# Designing a minibinder for hypoxanthine phosphoribosyltransferase

The target is hypoxanthine phosphoribosyltransferase from Candidatus Coatesbacteria.

Target sequence: MNSNIKIKLALDRDAIHQRVNEMGRDISADFKGKDFLLVGVLKGSVCFIADLMRALEVPYTLDFIGVSTYREGTTPSGRVEITYDLQSNFKDRDLLIVEDIVDTGITLDYLLGQLKVRGAKSIAVATLLNKKERRKIDVKTDYVGFEVENKFYVGYGLDYKGMYRHLPFLATLEN

Starting minibinder: KKTKEEVIKEFLEDKILIFEILEKRGILDEVFSEEQMEAFFSYKFYDYFKDKFGEEEAEKQAPEVIKKFRKKFGLKEN

Predicted structure:
Amino acid sequence: MNSNIKIKLALDRDAIHQRVNEMGRDISADFKGKDFLLVGVLKGSVCFIADLMRALEVPYTLDFIGVSTYREGTTPSGRVEITYDLQSNFKDRDLLIVEDIVDTGITLDYLLGQLKVRGAKSIAVATLLNKKERRKIDVKTDYVGFEVENKFYVGYGLDYKGMYRHLPFLATLEN
Amino acid sequence: KKTKEEVIKEFLEDKILIFEILEKRGILDEVFSEEQMEAFFSYKFYDYFKDKFGEEEAEKQAPEVIKKFRKKFGLKEN
């Protein structure tokens, strides 16, 4: 995909802003009184968590985790690795994992399993986009921004080869 | 109510937090290119300031606010 790539608007800035604020209120109501850790799964969640941070009406501790998948040949291997880890002590803490998109569920399942074994008290998941059609592993999605089609999304943290991540809206790449 | 200067100060403190955190973790360059950092910041500034003071005033204030952002993160001046 190169000089013929076209970007088609999928969710404009105002729709995203409204939905993130709604999610912030719902999460705040559910997490009231909890000592919880808000965890951004980088790199894709960066825009979402930056806005969600401001939409939350309860205190929290912010942290980040980086994950990647290895490729074997021309396809993703399904193998997942933590590339940089949480710095906070999360033992016996309630965690809220913030994802940009859940499609296959492979990365999220790996992450949830790792954090559970390492002593998290509870783990909830907030995802901006939920692409159920691509699902391969059943994973929990406690807070969903948008249910989306099986298309390739860029913008608002989601990239294509490092491009588009900064855009204030979500778009699909079209040929 | 709040002055333009107070709004700008709050915006800078508020919206650079994610960049400061990522920088301290040593991963800012992996998340954003310099151009993307500035573009993301600029979009957020325009949205925030435009809603309070109008688009014309946002355009007037943006050069100096973006310059402060560039200086804060050691980005190239242009």
């Amino acid at each position: 995909m190169n000089s013929n790539i076209k970007i088609k608007l999928a969710l404009d800035r105002d729709a995203i802003h409204q939905r993130v604020n709604e999610m912030g209120r719902d999460i705040s109501a559910d997490f009231k009184g909890k000592d919880f850790l808000l965890v951004g799964v980088l790199k894709g969640s960066v825009c979402f968590i930056a806005d969600l941070m401001r939409a939350l009406e309860v205190p929290y501790t912010l942290d980040f985790i980086g994950v990647s998948t290895y490729r074997e040949g021309t396809t993703p291997s399904g193998r997942v690795e933590i590339t940089y880890d949480l710095q906070s002590n999360f033992k016996d803490r309630d965690l809220l994992i913030v994802e940009d998109i859940v499609d296959t569920g492979i990365t999220l399942d790996y992450l949830l399993g790792q954090l559970k074994v390492r002593g998290a008290k509870s783990i909830a998941v907030a995802t901006l986009l939920n692409k159920k059609e691509r699902r391969k592993i059943d994973v929990k999605t406690d807070y969903v921004g948008f249910e989306v089609e099986n298309k390739f999304y860029v913008g608002y943290g989601l990239d294509y080869k490092g491009m588009y991540r900064h855009l204030p809206f979500l778009a699909t790449l079209e040929n | 109510k709040k002055t333009k200067e107070e709004v700008i100060k709050e915006f800078l403190e508020d919206k650079i937090l994610i960049f400061e955190i990522l920088e301290k973790r040593g991963i800012l360059d992996e998340v954003f290119s310099e151009e993307q950092m500035e573009a993301f910041f600029s979009y957020k500034f325009y949205d925030y300031f435009k809603d309070k003071f109008g688009e014309e005033e946002a355009e007037k204030q943006a050069p100096e606010v973006i310059k402060k952002f560039r200086k804060k993160f050691g980005l190239k001046e242009n």

All structures and binding changes here are computed predictions, not laboratory measurements.

## Helix 3 and the target's Cys47

Trial 1. Binder Phe40 rests against target Cys47. Should F40W be avoided?

Result: No, it boosts predicted binding and becomes the incumbent, the best design so far. Trp40 keeps that contact and adds target Tyr156, His166 and Pro168, so its larger ring probably fills spare room.

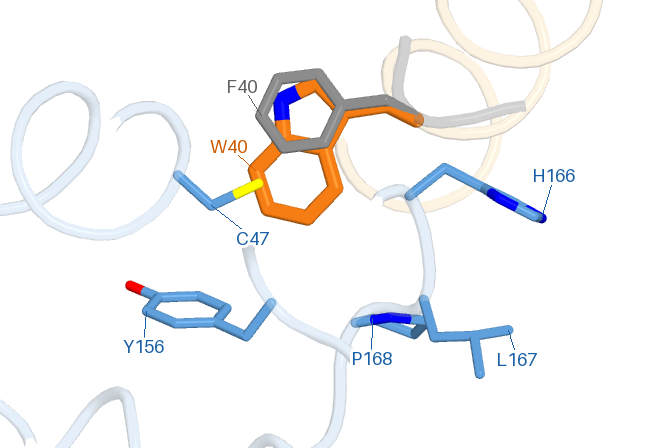
F40W near target Cys47, Tyr156, His166 and Pro168, with the old side chain gray, the new one orange and target residues blue. Each close-up shows one of several predicted models, with close polar atoms joined by dashes; only those that persist from model to model count as bonds in the text.

## Helices 1 and 2

Trial 2. Binder Leu17 lies against target Met53. Does L17E improve binding?

Result: No, predicted binding is far worse, with no reliable placement on the target. A charged side chain likely suits this nonpolar contact poorly.

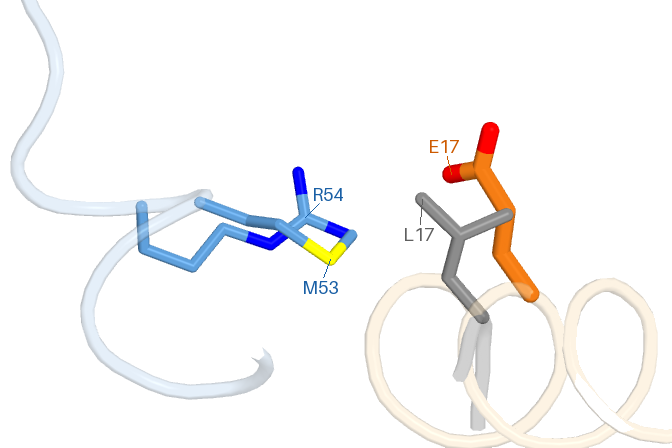
L17E overlaid on the incumbent's pose, near target Met53 and Arg54.

Trial 3. Binder Leu17, Leu22 and Ile27 touch target Met53, Phe64 and Tyr84, respectively. If L17Q/L22M/I27M were the only difference from the incumbent, would binding remain the same?

Result: No, it is predicted to fall sharply, leaving the arrangement uncertain. Another polar residue at 17 is suspect, but either methionine could contribute.

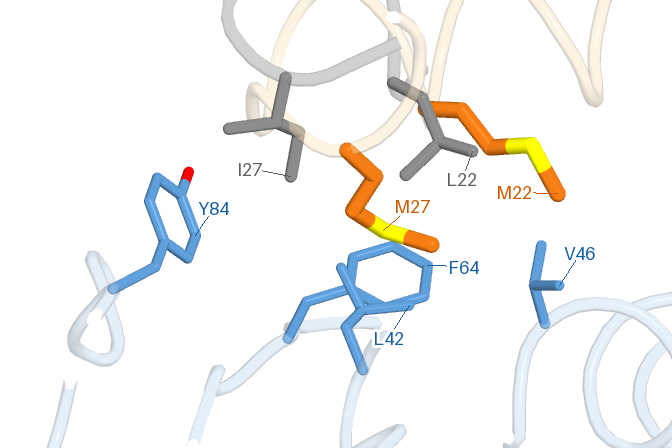
I27M and L22M overlaid on the incumbent's pose, near target Leu42, Val46, Phe64 and Tyr84.

Trial 4. Binder Arg25, in helix 1, forms a salt bridge with target Asp63 and touches Phe64 and Gln87. Is R25P likely to harm binding?

Result: Yes, the predicted harm is large, and no convincing complex emerges. Proline removes the positive charge and may also distort the helix.

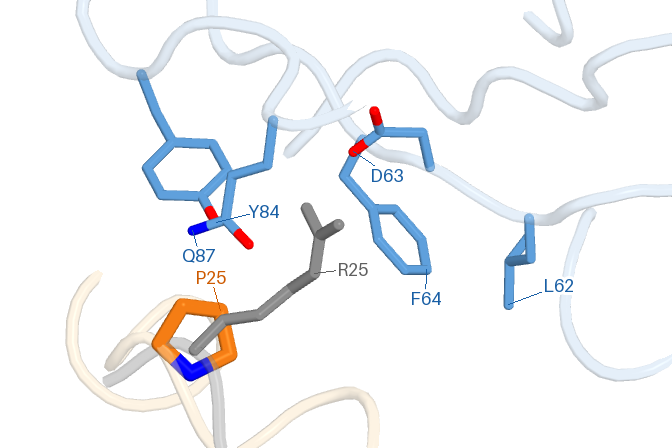
R25P overlaid on the incumbent's pose, near target Asp63, Phe64 and Gln87.

Trial 5. Binder Phe19 has no steady target contact, and Ile27 touches target Tyr84. Binder Val31 touches target Leu42 and Val46 and hydrogen-bonds through the backbone to Arg165. Would you estimate that F19L/I27V/V31I strengthens, weakens or preserves binding?

Result: It strengthens binding, by this prediction, and is carried forward. Leu19 makes no steady contact either, Val27 retains target Tyr84, and Ile31 trades target Leu42 for Lys43. Binder Leu22 picks up Leu42, while binder Leu17 loses target Met53. Modest nonpolar swaps may refine the fit, though none can be credited alone.

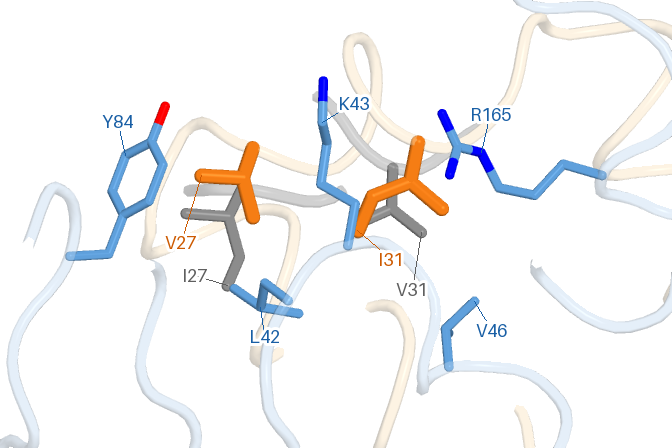
V31I and I27V near target Leu42, Lys43, Val46, Tyr84 and Arg165.

## Across the helices and the connecting loop

Trial 6. Binder Glu10 has no steady target contact, loop residue Phe32 nestles against target Val46, Arg165 and His166, and binder Tyr48 touches and hydrogen-bonds to target Arg54. Does E10K/F32L/Y48E bind more tightly than the incumbent?

Result: No, far less tightly in the prediction, with no dependable pose. Losing either aromatic ring could explain this.

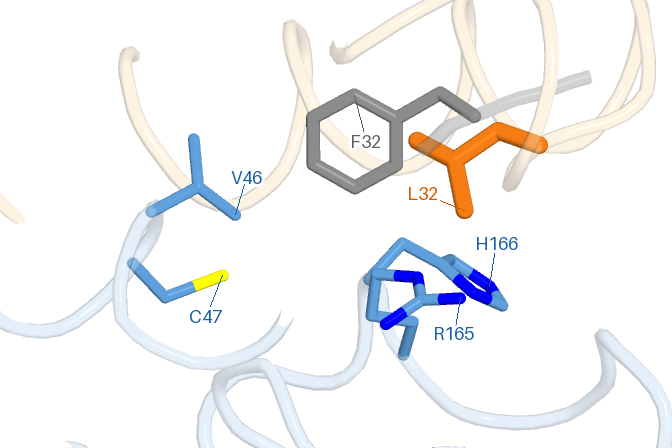
F32L overlaid on the incumbent's pose, near target Val46, Arg165 and His166.

Trial 7. Binder Asp14 and Lys44 form salt bridges with target Arg54 and Asp51, respectively, while binder Leu22 contacts target Leu42 and Phe64. Should D14S/L22E/K44E be avoided?

Result: Yes, predicted binding drops steeply, and the binder finds no clear position. Both salt bridges lose their charge pairing and an acid enters a hydrophobic patch; any of these could be responsible.

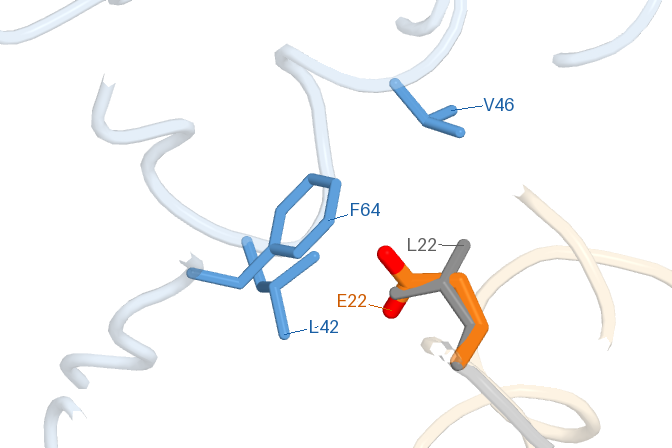
L22E overlaid on the incumbent's pose, near target Leu42, Val46 and Phe64.

Trial 8. Binder Leu22 sits against target Leu42 and Phe64, while binder Ile31 meets target Lys43, Val46 and Arg165. Does L22I/I31Y improve binding?

Result: No, predicted binding is much worse, without a trustworthy pose. Tyrosine may be too bulky, or isoleucine's branching may fit badly at 22.

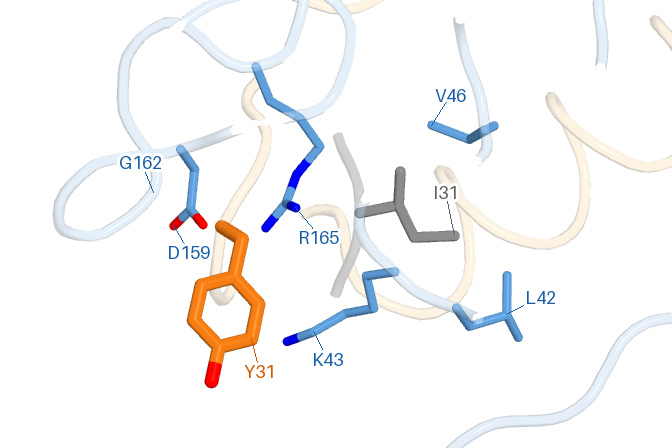
I31Y overlaid on the incumbent's pose, near target Leu42, Lys43, Val46 and Arg165.

Trial 9. Binder Arg25 pairs with target Asp63 and now hydrogen-bonds to Phe64's backbone. In helix 3, Ala39 grazes target His166 and Asp47 pairs with target Arg13. Would binding stay the same with R25A/A39D/D47P?

Result: No, it is expected to decrease greatly, and the placement is unreliable. Removing two salt bridges and putting proline in a helix are plausible, inseparable causes.

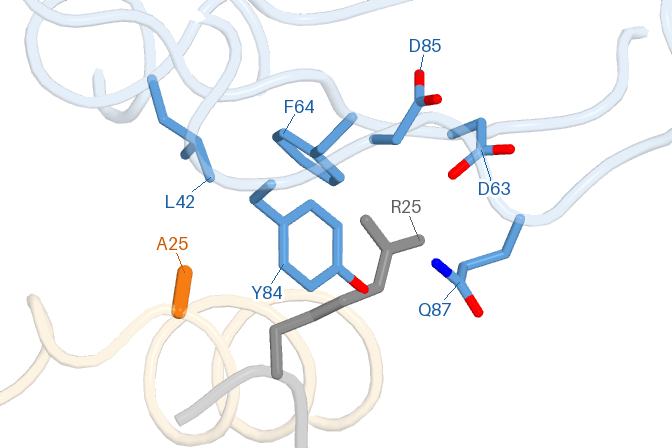
R25A near target Asp63, Phe64 and Gln87.

Trial 10. Binder Glu30, Gln36 and Tyr48 hydrogen-bond to target Tyr84, the Gly162 backbone and Arg54, respectively. Is E30R/Q36E/Y48V likely to be harmful?

Result: Yes, very harmful in the prediction, which settles on no firm pose. All three bonds are at risk: glutamate, for instance, cannot donate to a backbone carbonyl as glutamine can.

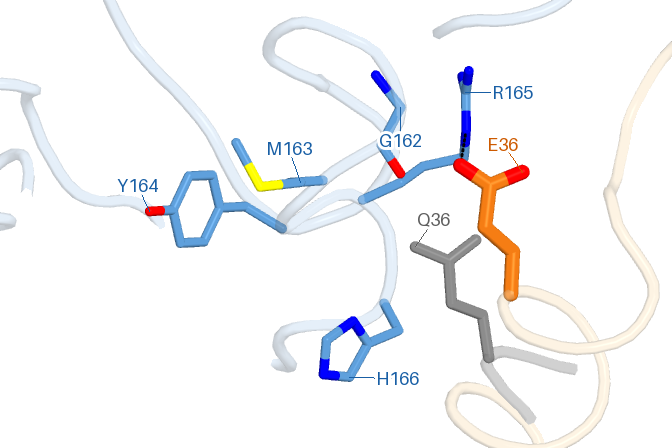
Q36E near target Gly162, Arg165 and His166.

## Along helix 1

Trial 11. Binder Lys15 only brushes target Ala50 and Arg54. What is your best estimate: does K15F strengthen, weaken or preserve binding?

Result: It strengthens predicted binding and joins the incumbent. Phe15 has no steady target contact, so any benefit seems indirect. Binder Phe11, Leu17 and Trp40 gain target Arg54, Leu62 and Val46, respectively, while binder Ile31 loses Val46. Removing a positive charge near Arg54 may help.

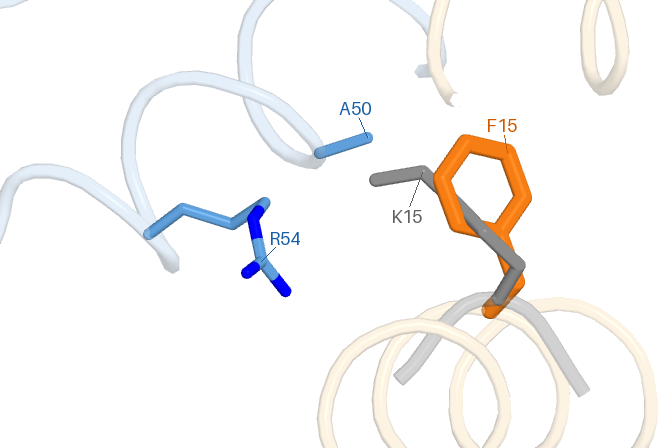
K15F near target Ala50 and Arg54.

Trial 12. Binder Arg25 still engages target Asp63, Phe64 and Gln87. Does R25V bind more tightly than the incumbent?

Result: No, it is predicted to bind far less tightly. Val25 touches only target Tyr84, and binder Ile18, Leu22 and Glu30 lose their contacts with target Phe64, Leu42 and Tyr84, respectively. A long, positive side chain apparently anchors this region.

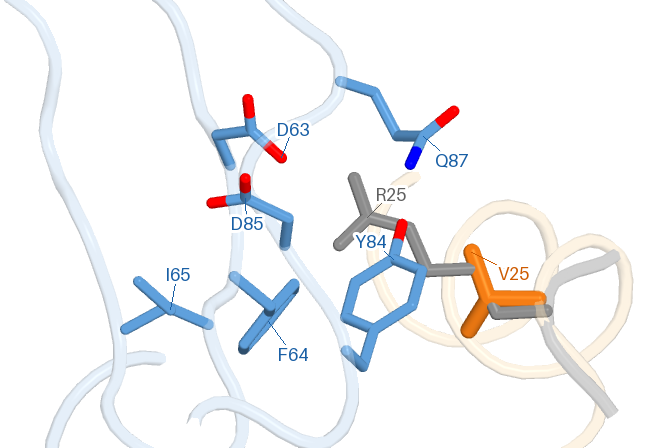
R25V near target Asp63, Phe64, Tyr84 and Gln87.

Trial 13. Binder Phe11 leans on target Arg54. Should F11E be avoided?

Result: Yes, predicted binding plunges, with no credible pose. Although glutamate could pair with arginine, the ring seems to matter more, perhaps for covering Arg54 or supporting the binder's fold.

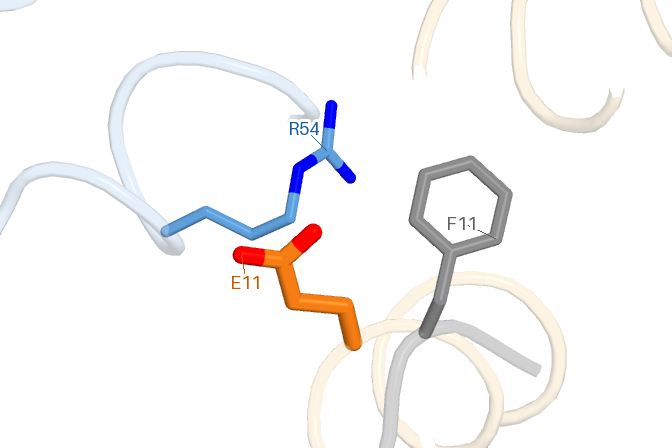
F11E beside target Arg54.

Trial 14. Binder Leu22 still contacts target Leu42 and Phe64. Does L22G improve binding?

Result: No, predicted binding is far worse and the pose uncertain. Glycine probably leaves a hydrophobic gap and loosens the helix.

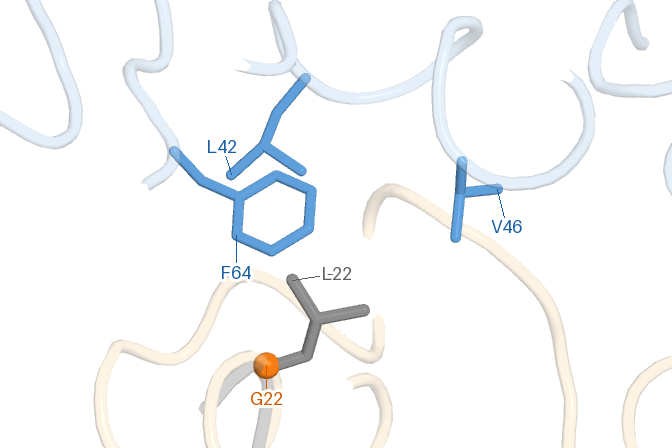
L22G overlaid on the incumbent's pose, near target Leu42, Val46 and Phe64.

## Helices 1 and 3 together

Trial 15. Binder Leu22 touches target Leu42 and Phe64, while binder Gln36 and Tyr48 hydrogen-bond to target Gly162 and Arg54, respectively. Would L22I/Q36L/Y48L leave binding unchanged?

Result: No, it is expected to fall heavily, without a well-defined complex. Leucine side chains cannot make either hydrogen bond, though Ile22, shared with trial 8, is also suspect.

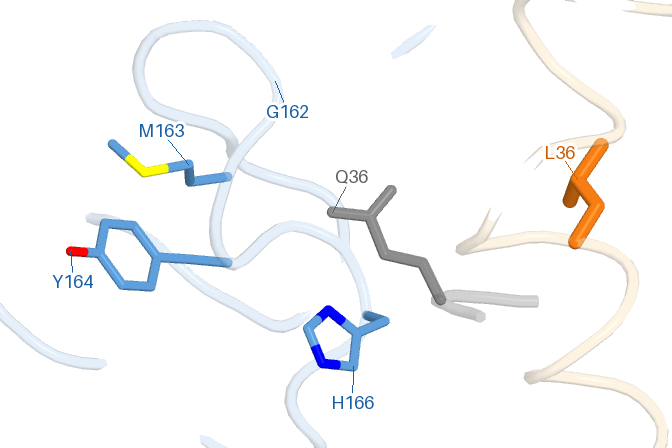
Q36L overlaid on the incumbent's pose, near target Gly162 and His166.

Trial 16. Binder Arg25 pairs with target Asp63, bonds to Phe64's backbone and touches Gln87; binder Asp51 just grazes target His17. Is R25K/D51M likely to harm binding?

Result: No, it is predicted to help, and both mutations are kept. Lys25 preserves the salt bridge and backbone bond and adds another to target Asp85's backbone, while Met51 settles against target His17. Either mutation could account for the gain.

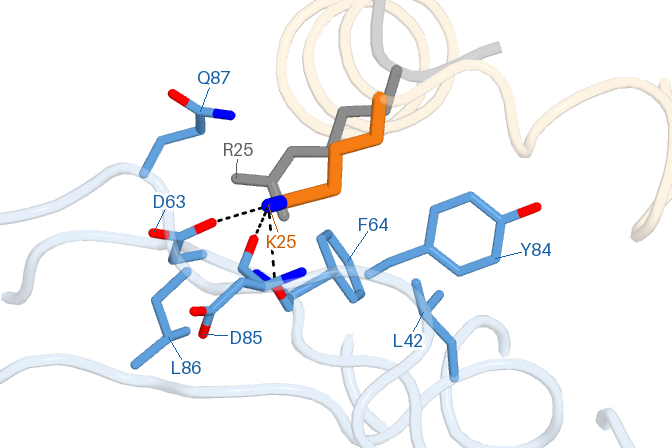
R25K near target Asp63, Phe64, Asp85 and Gln87.

## What the target wants

The best design carries K15F/F19L/R25K/I27V/V31I/F40W/D51M. It has a confidently modelled interface and far better predicted binding than the start.

Final sequence: KKTKEEVIKEFLEDFILILEILEKKGVLDEIFSEEQMEAWFSYKFYDYFKMKFGEEEAEKQAPEVIKKFRKKFGLKEN

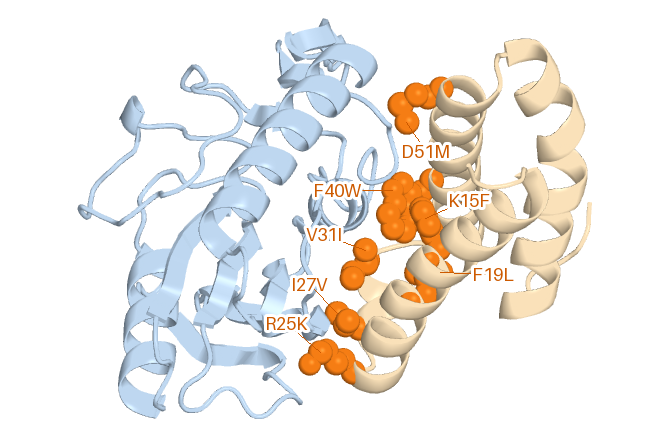
The final complex, with the target pale blue, the binder pale orange and side chains that differ from the start as orange spheres.

The predictions favor a hydrophobic center: binder Leu17, Ile18, Ile21 and Leu22 over target Val46, Met53, Leu62 and Phe64, with compact nonpolar residues at 27 and 31 near target Lys43. They favor aromatic rings too, especially binder Trp40 by target Cys47 and His166 and binder Phe11 on target Arg54. Binder Phe15 seems to help indirectly.

Position 25 appears to need lysine or arginine to pair with target Asp63 and reach the nearby backbone. The favored design also retains binder Phe32, Gln36 and Tyr48 and salt bridges from binder Asp14, Glu30, Lys44 and Asp47, although these were changed only in combinations.

The predictions argue against glutamate at 11 or 17, glycine at 22 and uncharged residues at 25. More tentatively, they disfavor other replacements for Leu22, a bulky ring at 31 and proline within helices.